Client: The target is a CBS domain-containing protein from Ostreococcus.

Target sequence: MVPTCRDFMTPARACITATTDDTIESVVHALAYDGVGCVCVLDAGKPVGVVTKADALEWWLEKLPMDCACGAVANKAVIQASPWMTRDEVSAVLMRNRVHHVAVTDRDGVFVGLVSAWDIAREVGRAYELPFWQEFFERVRQPRLRGSRPTRSSAPAA

Starting minibinder sequence: MTAEEQFLQVLADVLPGYDPDDGKEVLFLKRIIKRLEKVIAKASPEDRKFLERNRDMVRFFLNFQTPEFQKALLMFAKEKGKEFAERMAAQ

Predicted complex (target, then binder):
């Protein structure tokens, strides 16, 4: 059976998300501290923005107050995919839209996961059994897969 | 040489000059691709598909990965190319 986004996506439980009422401070902390490439901003479980480190840098340069609600500034159209899209189909979505991440949503528009260019490359390396790439994706992910968390106190709950 | 060793040889040939502090990730990814195209053109039919898949993965990093991940790939690839070159010199 051909793998689909459900098989290789980062599931929602493994994603760092925010609600529209969360502060930009909490989003910046997640990007800086928790080692994620993006934060998906949700409104009632539906994606309304995907925030990257570049977006956070723009916020810094604009001198936005850290207690600003992230929903007020995360107003980009979110590119979405179905959980049943194949690797090739979702790759085409990323390429056509020139984005590095696509939110995976169910039929009701509820966020169920995220597919990144990284996830696609890892799946290609696995599917074609490419030893160099399998070792690369294993090694780069090892610190995060070992489950270590920083020992300092947690940021305010997201 | 196996197809995997042909890929590693390309890394060993191209990456000794790569320095992550120079910000030349795109340049070196393009150099790897150019060298792989030459290897692919001369490859046996048996080896060609494997080499093309590796080239396509490098091209994916060139076109669709962040600079941070491009750097991580090139650092890893430089290490693997060096290891291969040392193994070949010991034969």
């Amino acid at each position: 059976m051909v793998p689909t986004c459900r098989d290789f996506m980062t599931p929602a439980r493994a994603c760092i998300t925010a609600t529209t009422d969360d502060t930009i401070e909490s989003v910046v902390h997640a990007l800086a501290y928790d080692g994620v490439g993006c934060v998906c901003v949700l409104d009632a479980g539906k994606p309304v923005g995907v925030v990257t480190k570049a977006d956070a840098l723009e916020w810094w340069l604009e001198k936005l107050p850290m207690d600003c609600a992230c929903g007020a500034v995360a107003n980009k159209a979110v590119i979405q995919a179905s959980p049943w899209m194949t690797r090739d189909e979702v790759s085409a979505v990323l390429m056509r839209n020139r984005v590095h991440h696509v939110a995976v949503t169910d039929r009701d528009g509820v966020f169920v996961g995220l597919v990144s260019a990284w996830d696609i490359a890892r799946e290609v390396g696995r599917a074609y059994e490419l030893p160099f790439w399998q070792e690369f994706f294993e090694r780069v992910r090892q610190p995060r897969l070992r489950g270590s968390r920083p020992t300092r106190s947690s940021a305010p709950a997201a | 040489m196996t197809a995997e060793e042909q890929f590693l040889q390309v890394l060993a040939d191209v990456l000794p000059g790569y320095d992550p502090d120079d910000g030349k990730e795109v340049l070196f990814l393009k150099r790897i691709i150019k060298r792989l195209e030459k290897v692919i053109a001369k490859a046996s039919p048996e080896d060609r598909k494997f080499l093309e898949r590796n080239r396509d993965m490098v091209r994916f990093f060139l076109n669709f990965q962040t600079p941070e991940f491009q750097k991580a790939l090139l650092m890893f690839a430089k290490e693997k190319g060096k290891e291969f070159a040392e193994r070949m010199a010991a034969q």

Consultant: Every structure and binding outcome discussed here comes from computation, not from measurement.

Client: The first step makes F60Y+E79K in the binder. What happens?

Consultant: Predicted affinity is about the same, so the starting design remains the template, the best so far and the base for the next step. In helix 3, Y60 keeps the phenylalanine's contacts with target A117 and A121 and adds a hydrogen bond to the A117 backbone. In helix 4, E79K replaces a salt bridge to target R139 with a nearby like charge. A gain and a loss may cancel, or neither may matter much.

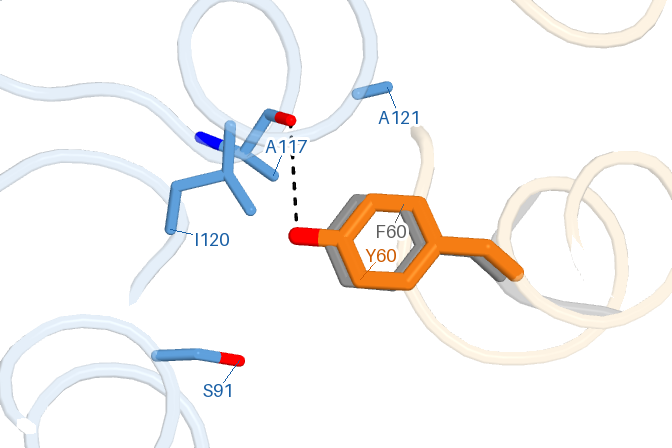
F60Y, with the old side chain gray, the new one orange, and target S91, A117, I120 and A121 blue. Each close-up shows one of several predicted models, with close polar atoms joined by dashes; the text follows the consensus of the predictions, so the two can differ.

Client: What about L11Y in helix 1?

Consultant: It ranks level with the template and is not kept. Leucine and tyrosine both rest against target F132, so the aromatic ring seems to add little to an existing hydrophobic contact.

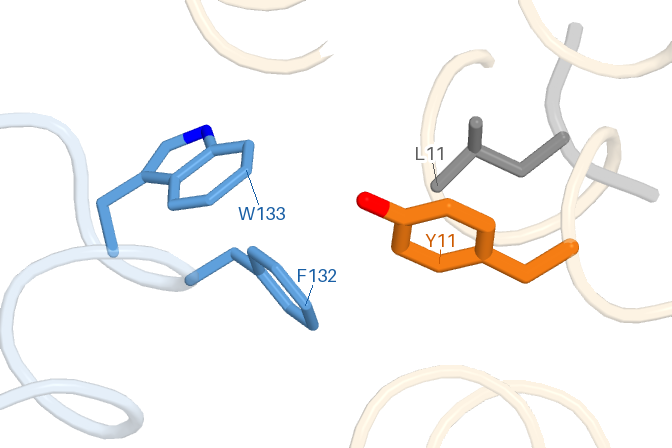
L11Y beside target F132 and W133.

Client: How does F64D+E79R fare?

Consultant: Expected affinity hardly moves, and the template stays. In helix 3, F64 lies against target M95, whereas D64 meets A117. R79 gives up the salt bridge to target R139 and finds no lasting partner, while binder E68 and K80 gain packing with target P143 and E135, respectively. Neither the ring nor that bridge looks essential, though the new contacts could compensate.

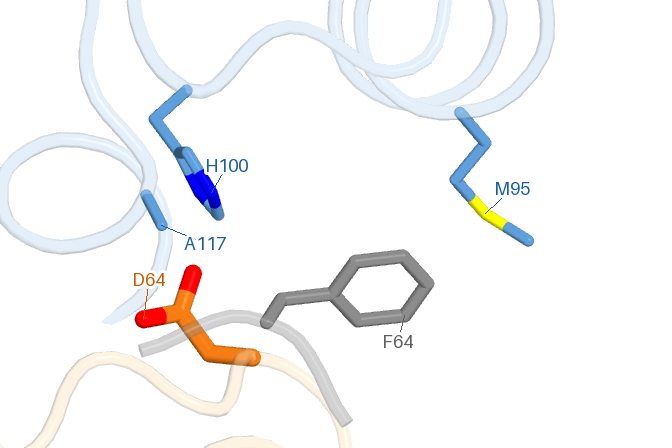
F64D with target M95, H100 and A117.

Client: And L11W+F76Q?

Consultant: The pair is predicted to bind about as well as the template and is set aside. W11 meets target F132 as leucine does. In helix 4, Q76 retains target F132 and F136 but loses the phenylalanine's reach to E135 and R139. Binder A72 picks up target F136 and V140, which may offset the lost ring.

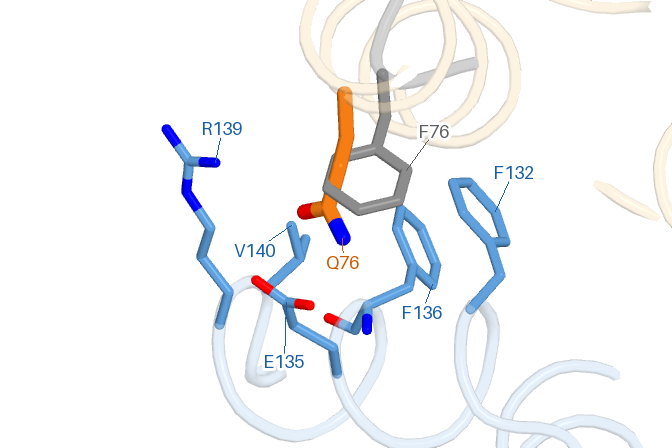
F76Q among target F132, E135, F136, R139 and V140.

Client: What does L73E do in helix 4?

Consultant: The ranking is essentially unchanged, so leucine stays. L73 touches target F132, W133 and F136, and glutamate keeps only W133 and F136. A charge beside aromatic rings often carries a cost, and the contacts do not explain why none shows here.

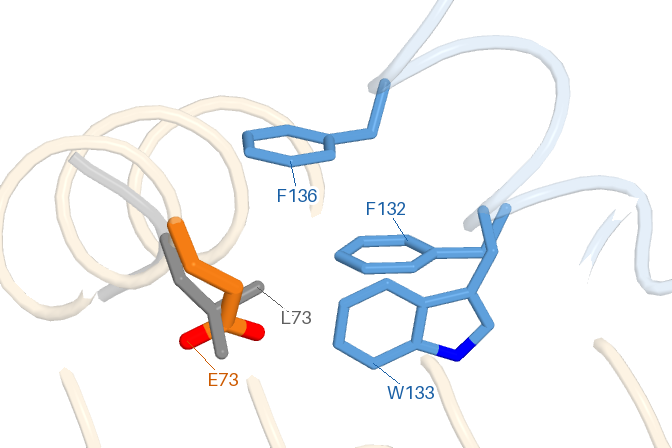
L73E next to target F132, W133 and F136.

Client: What comes of M57D+F60I, both in helix 3?

Consultant: This design is predicted to bind far worse and is dropped. In the template, M57 covers target A121, V124 and W133, and F60 covers A117 and A121. The mutant cannot be placed reliably on the target, so its contacts are unknown. A short, charged aspartate plausibly suits this nonpolar patch poorly, but losing the F60 ring may also contribute.

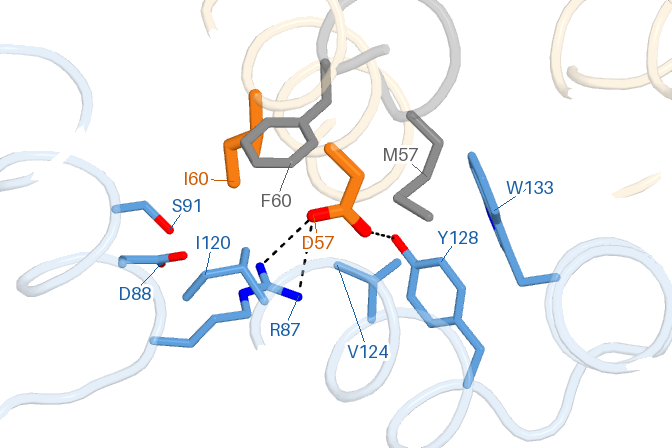
M57D+F60I, with target residues including I120, V124, Y128 and W133.

Client: Does L8F in helix 1 change anything?

Consultant: Predicted affinity holds steady, and the mutation is not adopted. L8 only grazes target F132, while the larger phenylalanine settles against it. Binder E4 meanwhile loses its contact with target P131, so one contact may simply be traded for another.

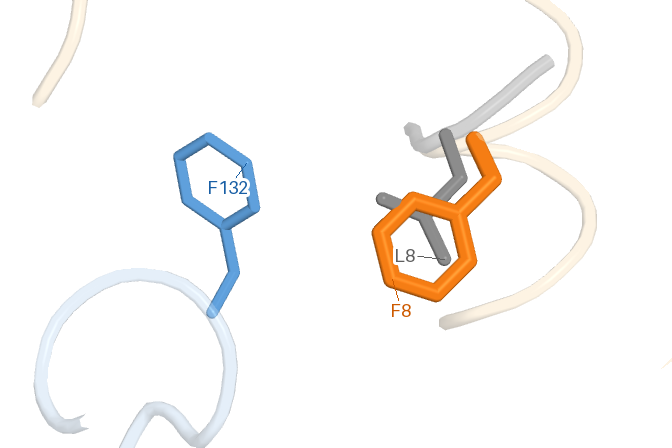
L8F alongside target F132.

Client: Where does F7P+K80I land?

Consultant: It ranks alongside the template, which stays in place. In helix 1, proline loses the contact F7 makes with target F132. In helix 4, isoleucine still touches F132 but cannot form the lysine's salt bridge to target E135. Binder F61 gains a contact with target A121. The lost interactions appear dispensable in this combination, even with proline's tendency to disturb helices.

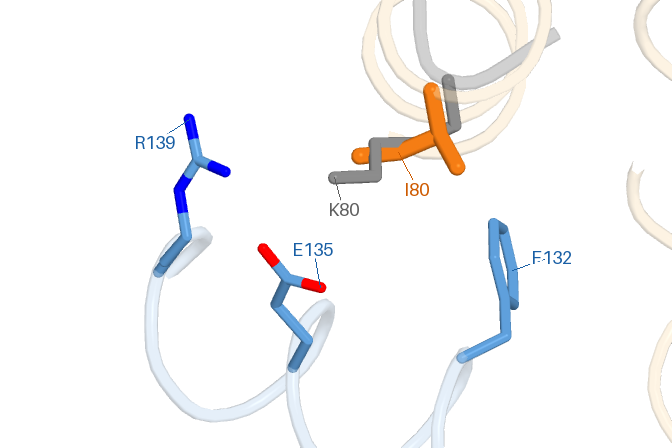
K80I near target F132, E135 and R139.

Client: What is the result of F69Q in helix 4?

Consultant: Predicted affinity is higher, and this design becomes the template. Both phenylalanine and glutamine lie against target W118, so the contacts do not explain the gain. Perhaps the site is partly exposed and suits a side chain that can touch tryptophan while keeping its polar end in water. As the only mutation, F69Q earns the credit.

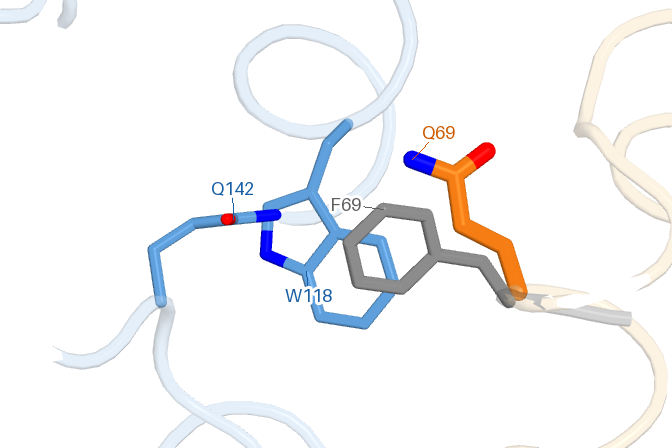
F69Q with target W118 and Q142.

Client: With Q69 in place, how does F64N do?

Consultant: No real change in affinity is expected, so F64 remains. In this template it only brushes target H100 and A117. N64 hydrogen-bonds to H100 through its own backbone, which needs no particular side chain, and binder F60 reaches target I120. These additions do not lift the ranking.

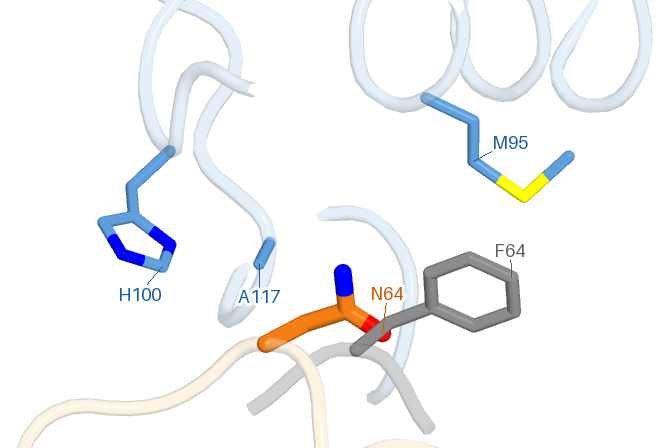
F64N beside target M95, H100 and A117.

Client: How about N54Y+L73V?

Consultant: The pair is expected to reduce affinity and is not carried forward. In helix 3, N54 hydrogen-bonds to target W133, and tyrosine replaces that bond with packing against L130 and W133. The smaller V73 keeps target W133 and F136 but loses F132. Binder F50 also lets go of target L130 and P131, and binder V58 of W133, although binder E4 gains a hydrogen bond to the F132 backbone. Bulk at 54 may unsettle its neighbours, but neither mutation is tested alone.

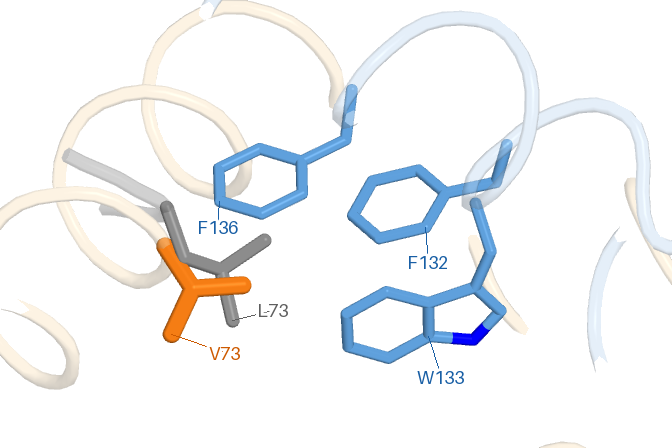
L73V with target F132, W133 and F136.

Client: And N54I+M57Y?

Consultant: It ranks far worse, leaving the template as it is. I54 loses the hydrogen bond to target W133 and only skims that residue and L130. Y57 keeps the methionine's partners, adds target G125 and L130, and hydrogen-bonds to the backbones of A121 and G125. Binder F60, F61 and A72 gain contacts too, but F50 loses target P131 and R53 loses target L130. Both steps that replace N54 rank lower, which suggests its hydrogen bond matters, though the bulky Y57 could share the blame.

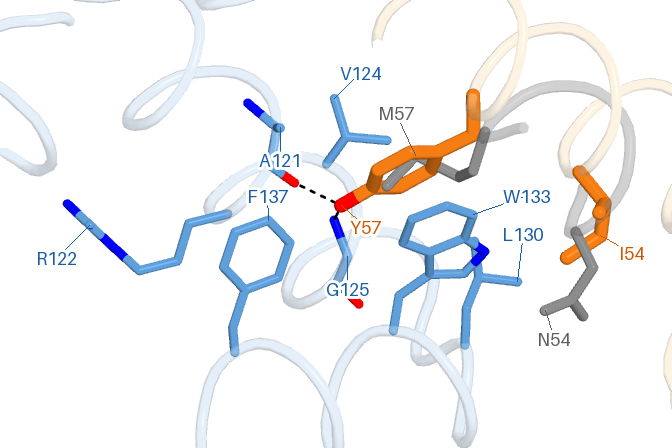
N54I+M57Y, with target residues including A121, V124, G125, L130 and W133.

Client: What happens with E79M?

Consultant: Modelled affinity is about equal to the template's, and glutamate is retained. Methionine exchanges the salt bridge with target R139 for a glancing contact. Together with the lysine and arginine variants, this suggests the bridge contributes little, as is common for charge pairs near water.

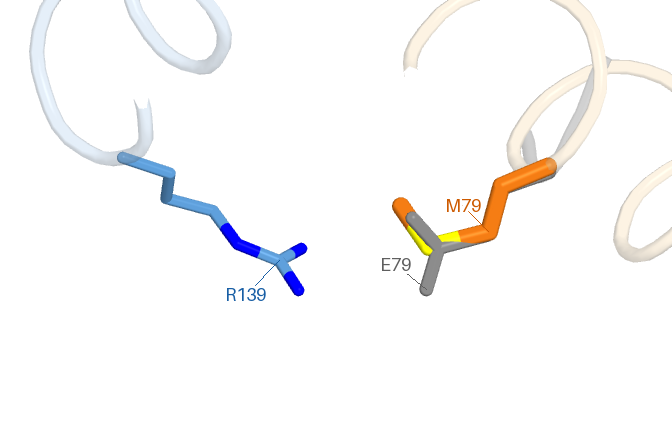
E79M next to target R139.

Client: What does M57L+Q65M give?

Consultant: It is predicted to bind better and becomes the template. L57 touches target A121, V124 and W133, just as methionine does. In the loop between helices 3 and 4, M65 loses the glutamine's hydrogen bond to the target A117 backbone but stays against A117 and W118. Binder F60 gains target I120, and the F64 backbone gains a hydrogen bond to target H100. A less flexible leucine and a less polar loop residue may fit this hydrophobic surface better, but their contributions cannot be separated.

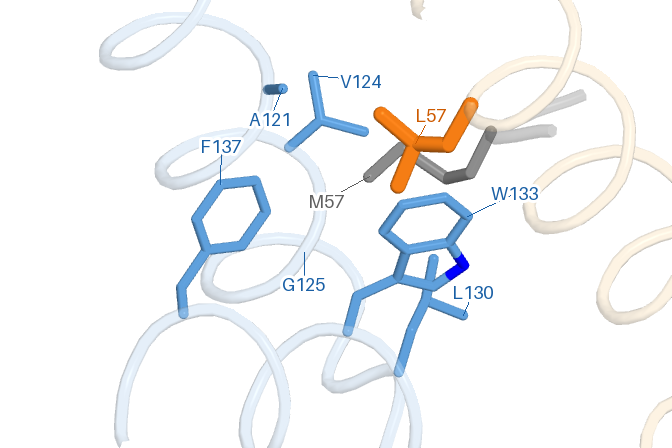
M57L among target A121, V124, G125, L130, W133 and F137.

Client: How does E4N+F84L compare?

Consultant: There is no appreciable shift in predicted affinity, so neither mutation is kept. In helix 1, N4 still touches target P131 but lacks the hydrogen bond that E4 makes to the F132 backbone in this template, suggesting that bond is minor. Position 84, in helix 4, has no persistent target contact with either side chain.

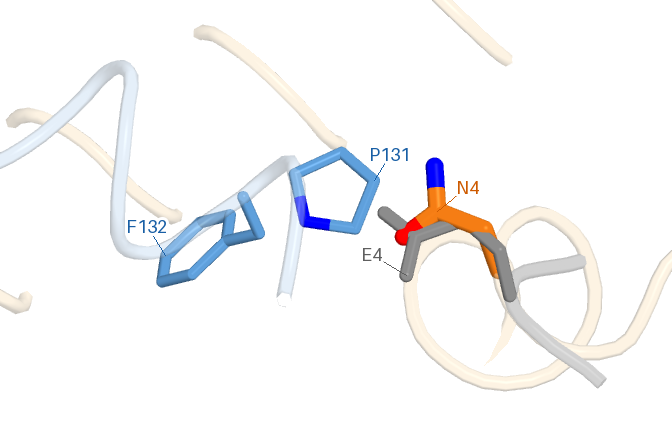
E4N beside target P131 and F132.

Client: Which design is best overall?

Consultant: The one carrying M57L+Q65M+F69Q. It ranks better than the start, and its interface is predicted with confidence.

Final sequence: MTAEEQFLQVLADVLPGYDPDDGKEVLFLKRIIKRLEKVIAKASPEDRKFLERNRDLVRFFLNFMTPEQQKALLMFAKEKGKEFAERMAAQ

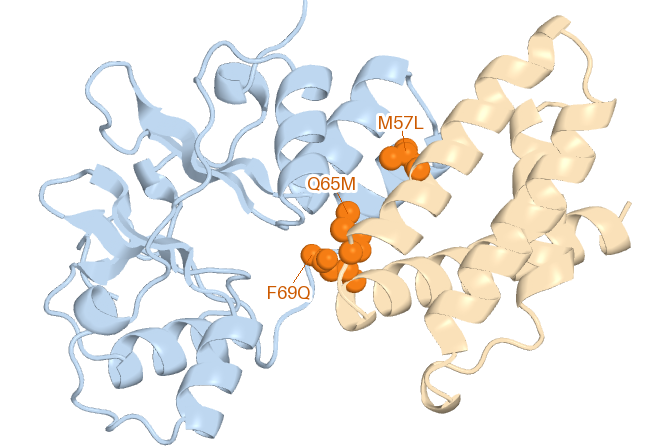
The final complex, with the target pale blue, the binder pale orange, and side chains that differ from the start as orange spheres.

Client: So what does this target want from a binder?

Consultant: The predictions favor hydrophobic cover of the target's helical surface from A117 to V124 and of its aromatic F132, W133, F136 and F137. Binder helix 3 supplies much of it through F50, L57, V58, F60 and F61, although F50, V58 and F61 are never varied, so their importance is inferred from contacts alone. The favored combination has a small hydrogen-bonding asparagine at 54 facing target W133, a medium-sized nonpolar leucine at 57 together with methionine at 65, and glutamine rather than phenylalanine at 69 beside target W118.

Binder positions 7, 11, 73, 76 and 80 surround target F132 and tolerate some substitutions, as do 4, 8, 64 and 79. Larger rings at 8 or 11 bring no predicted gain, and the salt bridges from 79 and 80 each appear optional.

The predictions disfavor replacing N54 with a bulkier, more hydrophobic residue and putting aspartate or tyrosine at 57. Each warning comes from paired mutations, so the accompanying F60I and L73V also deserve caution. Extra contacts or hydrogen bonds alone are a poor guide to higher predicted affinity here.